# Tuning a nanobody against a YceI family protein

The target is a YceI family protein from Sphingobacteriaceae.

Target sequence, possibly a single domain: MKTSGLLLCLFFALGAHAQGTVYTSKEIKSRIYSEAPMENIEAVSAKGISVLNAATGEIQVTIPIRSFQFKKSLMQEHFNENYLESDKYPNAVFKGRINGPLTLTDGEYKVTVTGDLDVHGVKQQRTISGTIRISKGVVSINSVFMVMCKDHNIKIPTLVFKNIAESIQVSISGNYTIYSAPKP

Starting nanobody, numbered sequentially along the chain: EVQLVESGGGLVQPGGSLRLSCAASGRTSSSVIMAWFRQAPGQEREFVAGISGYNDKTLYADSVRGRFTNSRDNSKNTLYLQMNSLRAEDTAVYYCAAWTKLGDKGALSPKEYDYWGQGTLVTVSS

The predicted pose of the binder on its target:
């Protein structure tokens, strides 16, 4: 019966090799926040999508700009029409690679990811810190980082004496599942 | 289009109080800022207080901070300016204004405001 256990291990290894390297998510949560006296920004999207290749460390996160929800419709309208111009630039996209090796064993790993952040049609190379948690086949990510509006040619009018809305805190989280190719 | 009508001006003694009202109608939900300005004889219009359409927070000019309170009744689409501890230098015509088109001069500049009321006179005199 130990020979049967060995055959099962080989069978799972062969199956996992075909499916165990790519993870996807359709539920990436993003929060943007900046505090300012008259023009603070706070919005949440739950419509981000992501692909993670665990073998190469390559990751892409795509967040539709129109999926950000604000408490006030005026800010949401101006965010889309005037600030991010979402008709012309419909997505925020990060394409990068996790620095160093990524193991799939259960645990929590502090990582950095280097890649291009494309917001408002402007790419900026970023190294972003985050955490990857692996638990029983579920891969979870969490990251908090700052984005400068000027780095992406985003002009938020100075409603008051200037300044604070120039830096936006971005919080990203989400869970991935192993990608299974559609059956032919 | 926004329409603004002020009321509540009058004559008051120093140290007294007045409450101004600004009844707003039309497309008021498009206003980035609704604000009070004032103009004394021979002076430029100056910002008094403004409320953000983005977050409902109020900014006050330093000269009125602690004495004036800006508030909004959304059910009546009306702004209020409660003016306490009035001084002679508060004598002015007070205007309600709305900023609906984004610009780059900021909330303190009257040039950013595309809709104005007719004004209401406040006189502080003994």
């Amino acid at each position: 019966m130990k020979t049967s256990g060995l055959l099962l291990c080989l069978f799972f290894a062969l199956g996992a090799h075909a499916q165990g390297t790519v993870y996807t998510s359709k539920e990436i949560k993003s929060r943007i926040y900046s505090e300012a006296p008259m023009e603070n920004i706070e919005a949440v999207s739950a419509k981000g999508i992501s692909v993670l290749n665990a073998a190469t460390g390559e990751i892409q996160v795509t967040i539709p700009i129109r999926s950000f929800q604000f408490k006030k419709s005026l800010m949401q309208e101006h965010f889309n029409e005037n600030y991010l111009e979402s008709d012309k630039y419909p997505n925020a996209v990060f394409k990068g690679r996790i620095n160093g090796p990524l193991t799939l064993t259960d645990g929590e790993y502090k990582v950095t990811v280097t890649g291009d952040l494309d917001v408002h049609g402007v790419k900026q190379q970023r190294t972003i810190s985050g955490t990857i948690r692996i638990s029983k086949g579920v891969v979870s990510i969490n990251s908090v980082f700052m984005v400068m509006c000027k780095d992406h040619n985003i002009k938020i009018p100075t409603l008051v004496f200037k300044n604070i809305a120039e830096s936006i805190q971005v919080s990203i989280s989400g869970n991935y599942t192993i990608y299974s190719a559609p059956k032919p | 289009e926004v329409q603004l009508v002020e009321s509540g001006g009058g004559l008051v003694q120093p140290g007294g109080s007045l409450r101004l009202s600004c009844a707003a109608s039309g497309r008021t939900s498009s206003s980035v800022i609704m604000a009070w300005f004032r103009q004394a004889p021979g002076q430029e219009r100056e910002f008094v207080a403004g409320i953000s359409g983005y977050n409902d927070k109020t900014l006050y000019a330093d000269s009125v901070r602690g004495r004036f309170t800006n508030s909004r009744d959304n059910s009546k689409n009306t702004l209020y300016l409660q003016m306490n501890s009035l001084r002679a230098e508060d004598t002015a015509v007070y205007y309600c204004a709305a900023w609906t088109k984004l610009g780059d001069k900021g909330a303190l500049s009257p040039k950013e405001y595309d809709y104005w009321g007719q004004g209401t006179l406040v006189t502080v005199s003994s």

All structures and changes in binding described here are computed predictions, untested by experiment.

## 1. N55Y

Asn55, in the nanobody's CDR2, packs against target Met38 and Asn40 and hydrogen-bonds to Asn40 and the Pro37 backbone. With tyrosine in its place, predicted affinity falls sharply. No reliable binding pose emerges, perhaps because the bulky ring cannot reproduce the small amide's bonds.

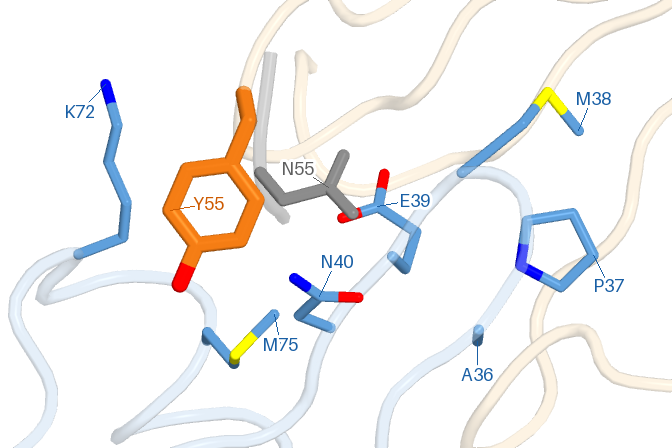
N55Y near target Pro37, Met38 and Asn40, with the old side chain gray, the new one orange and target residues blue. Dashes in these pictures mark polar contacts in a single prediction; a bond that most other predictions lack is treated as absent in the text.

## 2. V32I, K57S, L102R and L108R

Val32 in CDR1 rests on target Leu159, while Lys57 in CDR2 grazes Pro37 and Met38. In CDR3, Leu102 packs against target His78, Asn82 and Pro157, and Leu108 against Phe161. This mutant is expected to be a stronger binder and becomes the running best.

The pose shifts. Ile32 now meets target His78, Asn82, Tyr83 and Pro157, while the nanobody's Ile33 takes up Leu159. Ser57 lies against Met38, and Arg108 finds no lasting partner. Arg102 forms a salt bridge with target Glu85 and hydrogen-bonds to the backbones of Asn82 and Asn153, despite the nearby positive charge of Lys155. These polar links plausibly help, but the four substitutions share the credit.

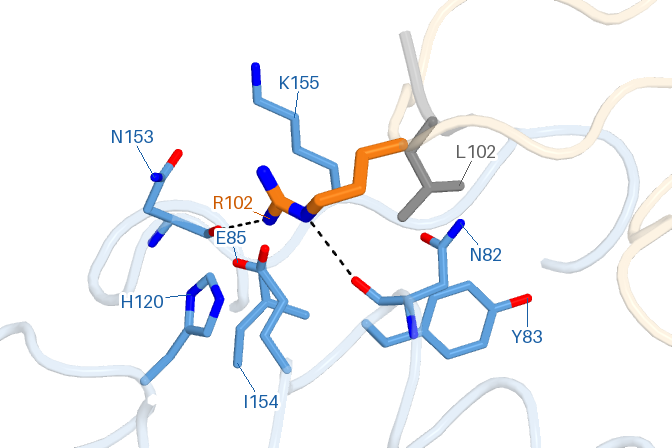
L102R near target Asn82, Glu85, Asn153 and Lys155, with the old binder overlaid on the new pose.

## 3. Y54L, R102H, G103M and D104M

Tyr54 in CDR2 nestles among target Glu39, Leu74, Met75, His78 and Val160, with hydrogen bonds to His78 and Tyr83. In CDR3, Arg102 pairs with target Glu85, Gly103 skims Lys155 through Pro157, and Asp104 leans on Lys155.

The combination is predicted to be strongly deleterious, and the complex cannot be modelled with confidence. Losing the tyrosine hydroxyl and arginine's reach could both matter, though neither is isolated here.

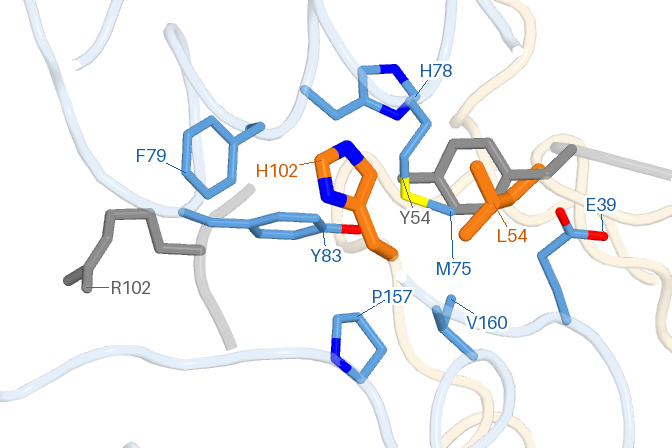
R102H and Y54L, overlaid on the earlier pose, with target Met75, His78, Tyr83 and Pro157.

## 4. G53S

Gly53 in CDR2 only brushes target Leu74. Predicted affinity rises with serine, making this mutant the running best.

Ser53 is just as peripheral, and the nanobody's Tyr54, Ser57 and Arg102 each give up some packing, so contacts do not explain the gain. Serine may restrain a loop that glycine leaves flexible.

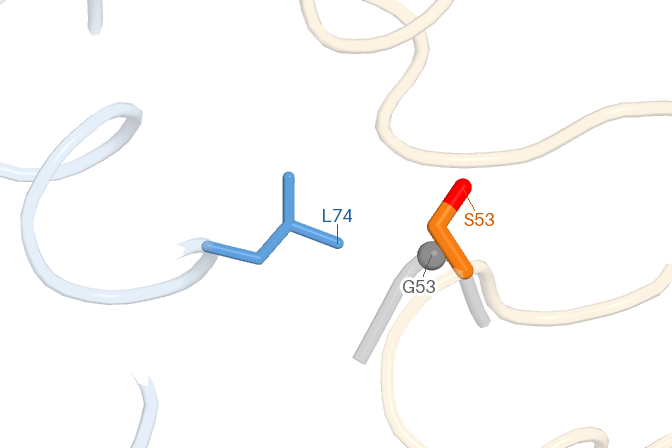
G53S beside target Leu74.

## 5. I32V

Ile32 in CDR1 packs against target His78, Asn82 and Pro157. Returning to valine is predicted to be neutral, and the running best keeps isoleucine. Val32 loses Asn82 but retains the other two partners, suggesting that either branched hydrophobic side chain suffices.

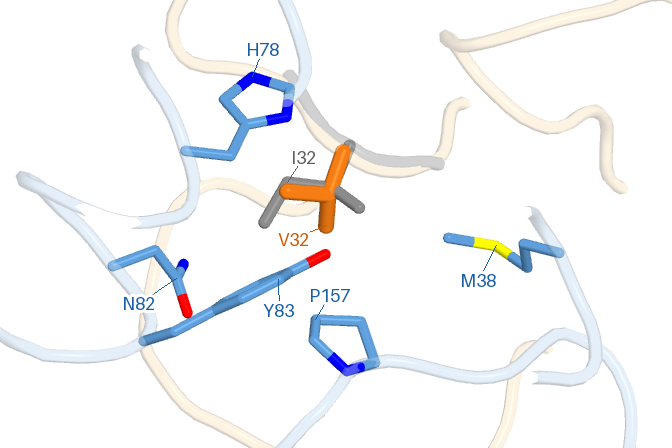
I32V with target His78, Asn82 and Pro157.

## 6. S57N

Ser57 in CDR2 now makes only glancing contact with target Leu159. Asparagine leaves predicted affinity essentially unchanged, so serine stays. Asn57 does gain a hydrogen bond to the target's Met38 backbone, but such a bond may merely replace one made with water.

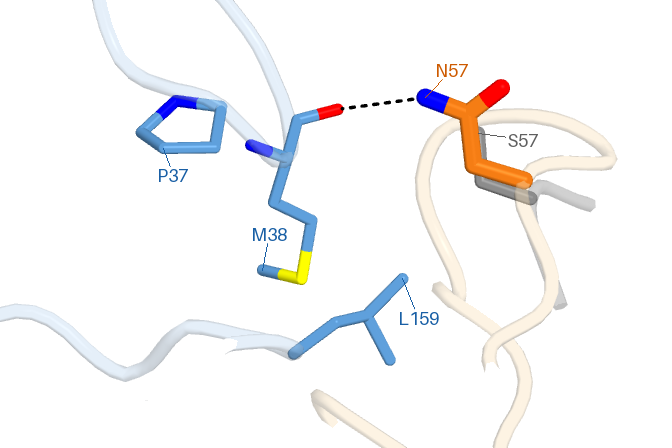
S57N near target Pro37, Met38 and Leu159.

## 7. R102I

Arg102 in CDR3 bridges to target Glu85 and bonds to the Asn82 and Asn153 backbones. The isoleucine mutant is expected to be a much weaker binder and is set aside.

Ile102 packs against target Asn82 and Tyr83, but its hydrocarbon side chain can form none of those polar links. Hydrogen bonds from nanobody Ser29 to target Glu77, and from the Lys101 backbone to target Asn82, also vanish. Arginine therefore seems to anchor a wider network.

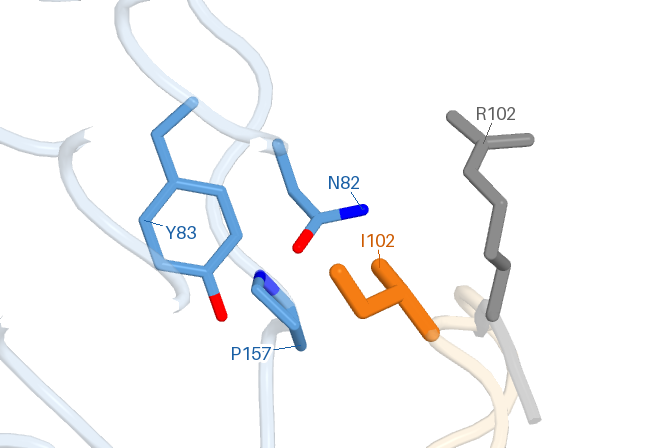
R102I with target Asn82, Tyr83 and Pro157, the old binder overlaid on the new pose.

## 8. I33A

Ile33 in CDR1 lies against target Met38, Thr158 and Leu159. Trimming it to alanine causes a steep fall in predicted affinity and leaves no dependable pose. A methyl group is probably too small to fill the space between these largely nonpolar partners.

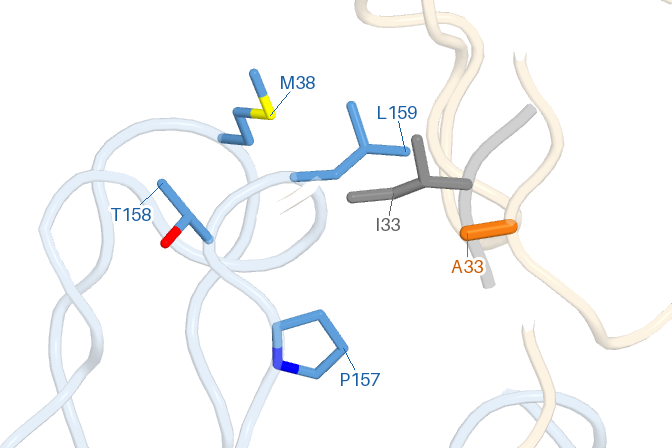
I33A among target Met38, Thr158 and Leu159.

## 9. G106N

Gly106 in CDR3 lightly touches target Thr158, Leu159 and Phe161. Asparagine here is predicted to be highly deleterious, so glycine remains.

Asn106 grazes only Thr158. The nanobody's Ile33 and Tyr54 gain packing around target Val160, but its Lys101 loses the backbone bond to target Asn82. The loop may need glycine's small size or backbone freedom.

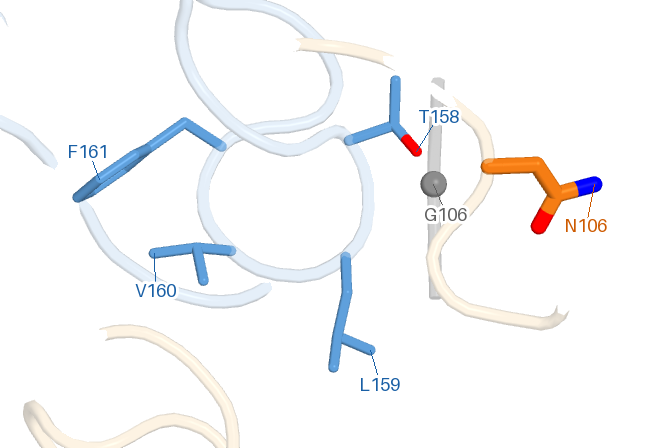
G106N beside target Thr158, Leu159 and Phe161.

## 10. I51Y

Ile51, at the start of CDR2, scarcely reaches target Leu159. With tyrosine, predicted affinity drops substantially and no convincing pose is found. So faint a contact cannot explain this; the ring may instead disturb the nanobody's own packing.

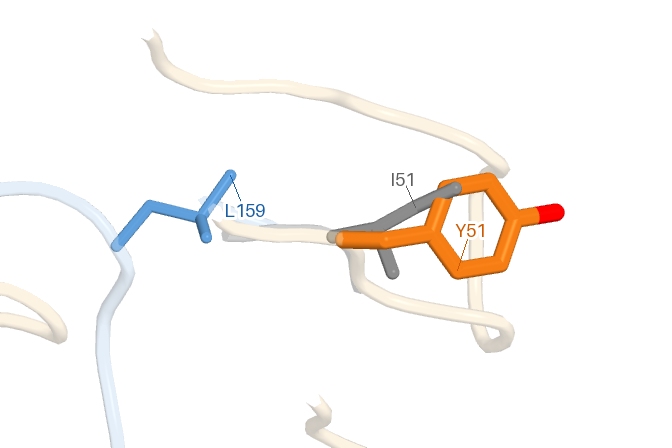
I51Y near target Leu159, with the mutant overlaid on the earlier pose.

## 11. S52N

Ser52 in CDR2 sits against target Met38. The asparagine substitution is predicted to be beneficial and joins the running best.

Asn52 keeps that packing and adds a hydrogen bond to the Met38 backbone, while nanobody Tyr54 loses a backbone bond to target Lys72. The longer amide probably restores a link that serine made before the pose shifted. A similar bond from position 57 brought no predicted gain, so geometry seems to matter.

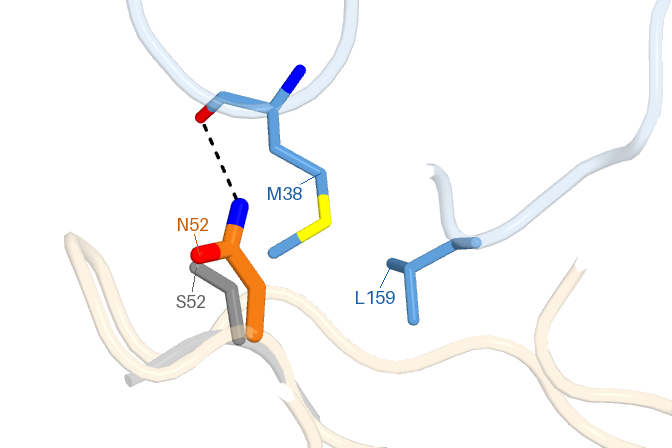
S52N with target Met38 and Leu159.

## 12. I32V, I33V, R102I and D104S

In CDR1, Ile32 contacts target His78, Asn82 and Pro157, and Ile33 contacts Met38 and Leu159. In CDR3, Arg102 holds target Glu85 and Asp104 rests on Lys155.

This mutant is expected to be a far weaker binder, with no credible pose. Alone, I32V was predicted to be neutral and R102I strongly deleterious, making the lost arginine the leading suspect.

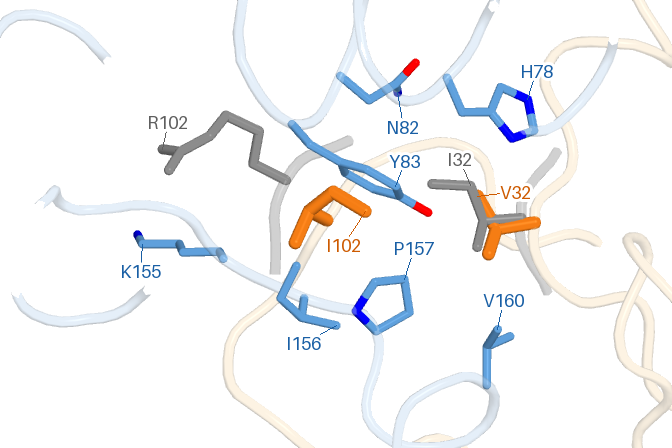
R102I and I32V with target His78, Asn82, Tyr83 and Pro157.

## 13. S30R, I32V, R102W and D104S

Ser30 in CDR1 skirts target Glu77 and His78, and Ile32 packs on His78, Asn82 and Pro157. Arg102 and Asp104 again engage target Glu85 and Lys155, respectively.

Predicted affinity falls heavily, and the pose is uncertain. Tryptophan is large but cannot form arginine's salt bridge, a likely cost, although the other substitutions may contribute.

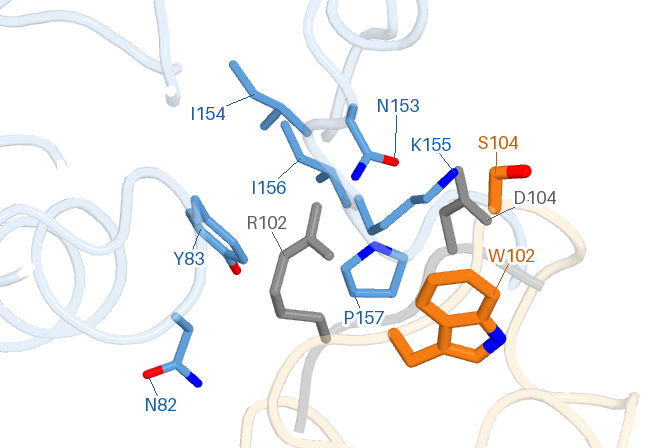
R102W and D104S near target Asn82, Asn153 and Lys155.

## 14. I51D, N52Y, D104E and G106S

In CDR2, Ile51 lies at the edge of target Leu159 and Asn52 bonds to the Met38 backbone. In CDR3, Asp104 meets target Lys155, while Gly106 brushes Thr158, Leu159 and Phe161.

Together the substitutions are predicted to be severely deleterious, yielding no trustworthy pose. The mutant removes the Asn52 amide and alters two positions that already proved sensitive, so several causes are plausible.

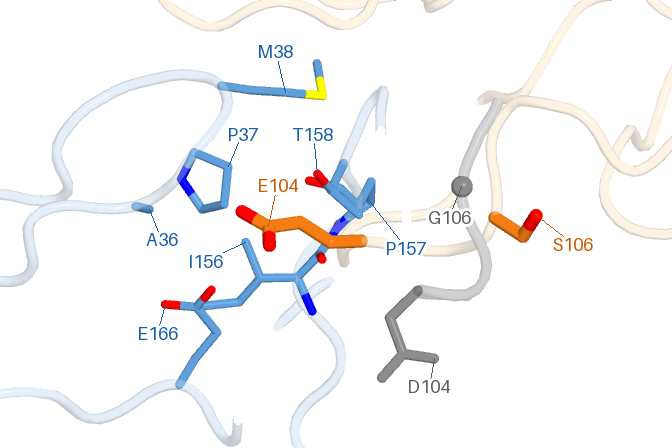
D104E and G106S, overlaid on the earlier pose, with target Met38, Pro157 and Thr158.

## 15. N55R, T58L, W99N and G103Y

In CDR2, Asn55 now just grazes target Met38 and Glu39, as Thr58 does Leu159. In CDR3, Trp99 packs against target Pro157 and Gly103 skims Lys155 through Pro157.

A much weaker binder is expected, and the model settles on no clear pose. Removing the tryptophan ring or crowding the glycine site could be responsible, but the effects cannot be separated.

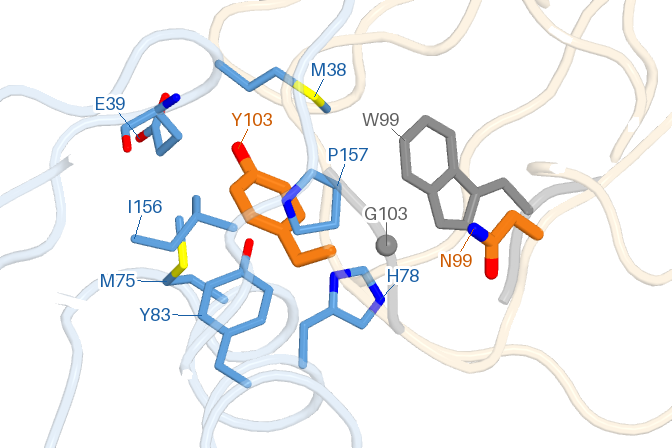
G103Y and W99N, overlaid on the earlier pose, with target His78, Tyr83, Ile156 and Pro157.

## What this target wants

The best design overall is mutant 11, carrying V32I, S52N, G53S, K57S, L102R and L108R. It has a confidently modelled interface and is expected to be a much stronger binder than the starting nanobody.

Final sequence: EVQLVESGGGLVQPGGSLRLSCAASGRTSSSIIMAWFRQAPGQEREFVAGINSYNDSTLYADSVRGRFTNSRDNSKNTLYLQMNSLRAEDTAVYYCAAWTKRGDKGARSPKEYDYWGQGTLVTVSS

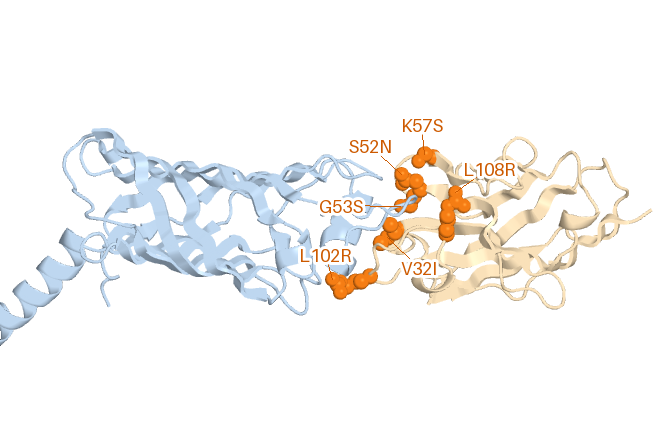
The final complex, with the target pale blue, the nanobody pale orange and side chains that differ from the start shown as orange spheres.

Along the target's helical stretch from Leu74 to Tyr83, the predictions favor packing combined with polar bonds. Nanobody Tyr54 supplies both, and position 32 accepts isoleucine or valine. Arg102 reaches target Glu85 and nearby backbone groups, while nanobody Arg27 pairs with target Glu77 and Glu81.

Against the target loops bearing Met38 and Pro157 through Phe161, the models favor hydrophobic bulk at nanobody position 33, accompanied by Leu59 and Trp99. Asn52 and the backbone of Ala107 bond to these loops' main chain, and serine is preferred to glycine at position 53.

The predictions argue against replacing Arg102 with a hydrophobic residue, shrinking Ile33 to alanine, or putting tyrosine at position 51. Tyrosine at 55 also fares poorly, though only in the starting design was it tried. Gly106 is best left alone, even though it hardly contacts the target.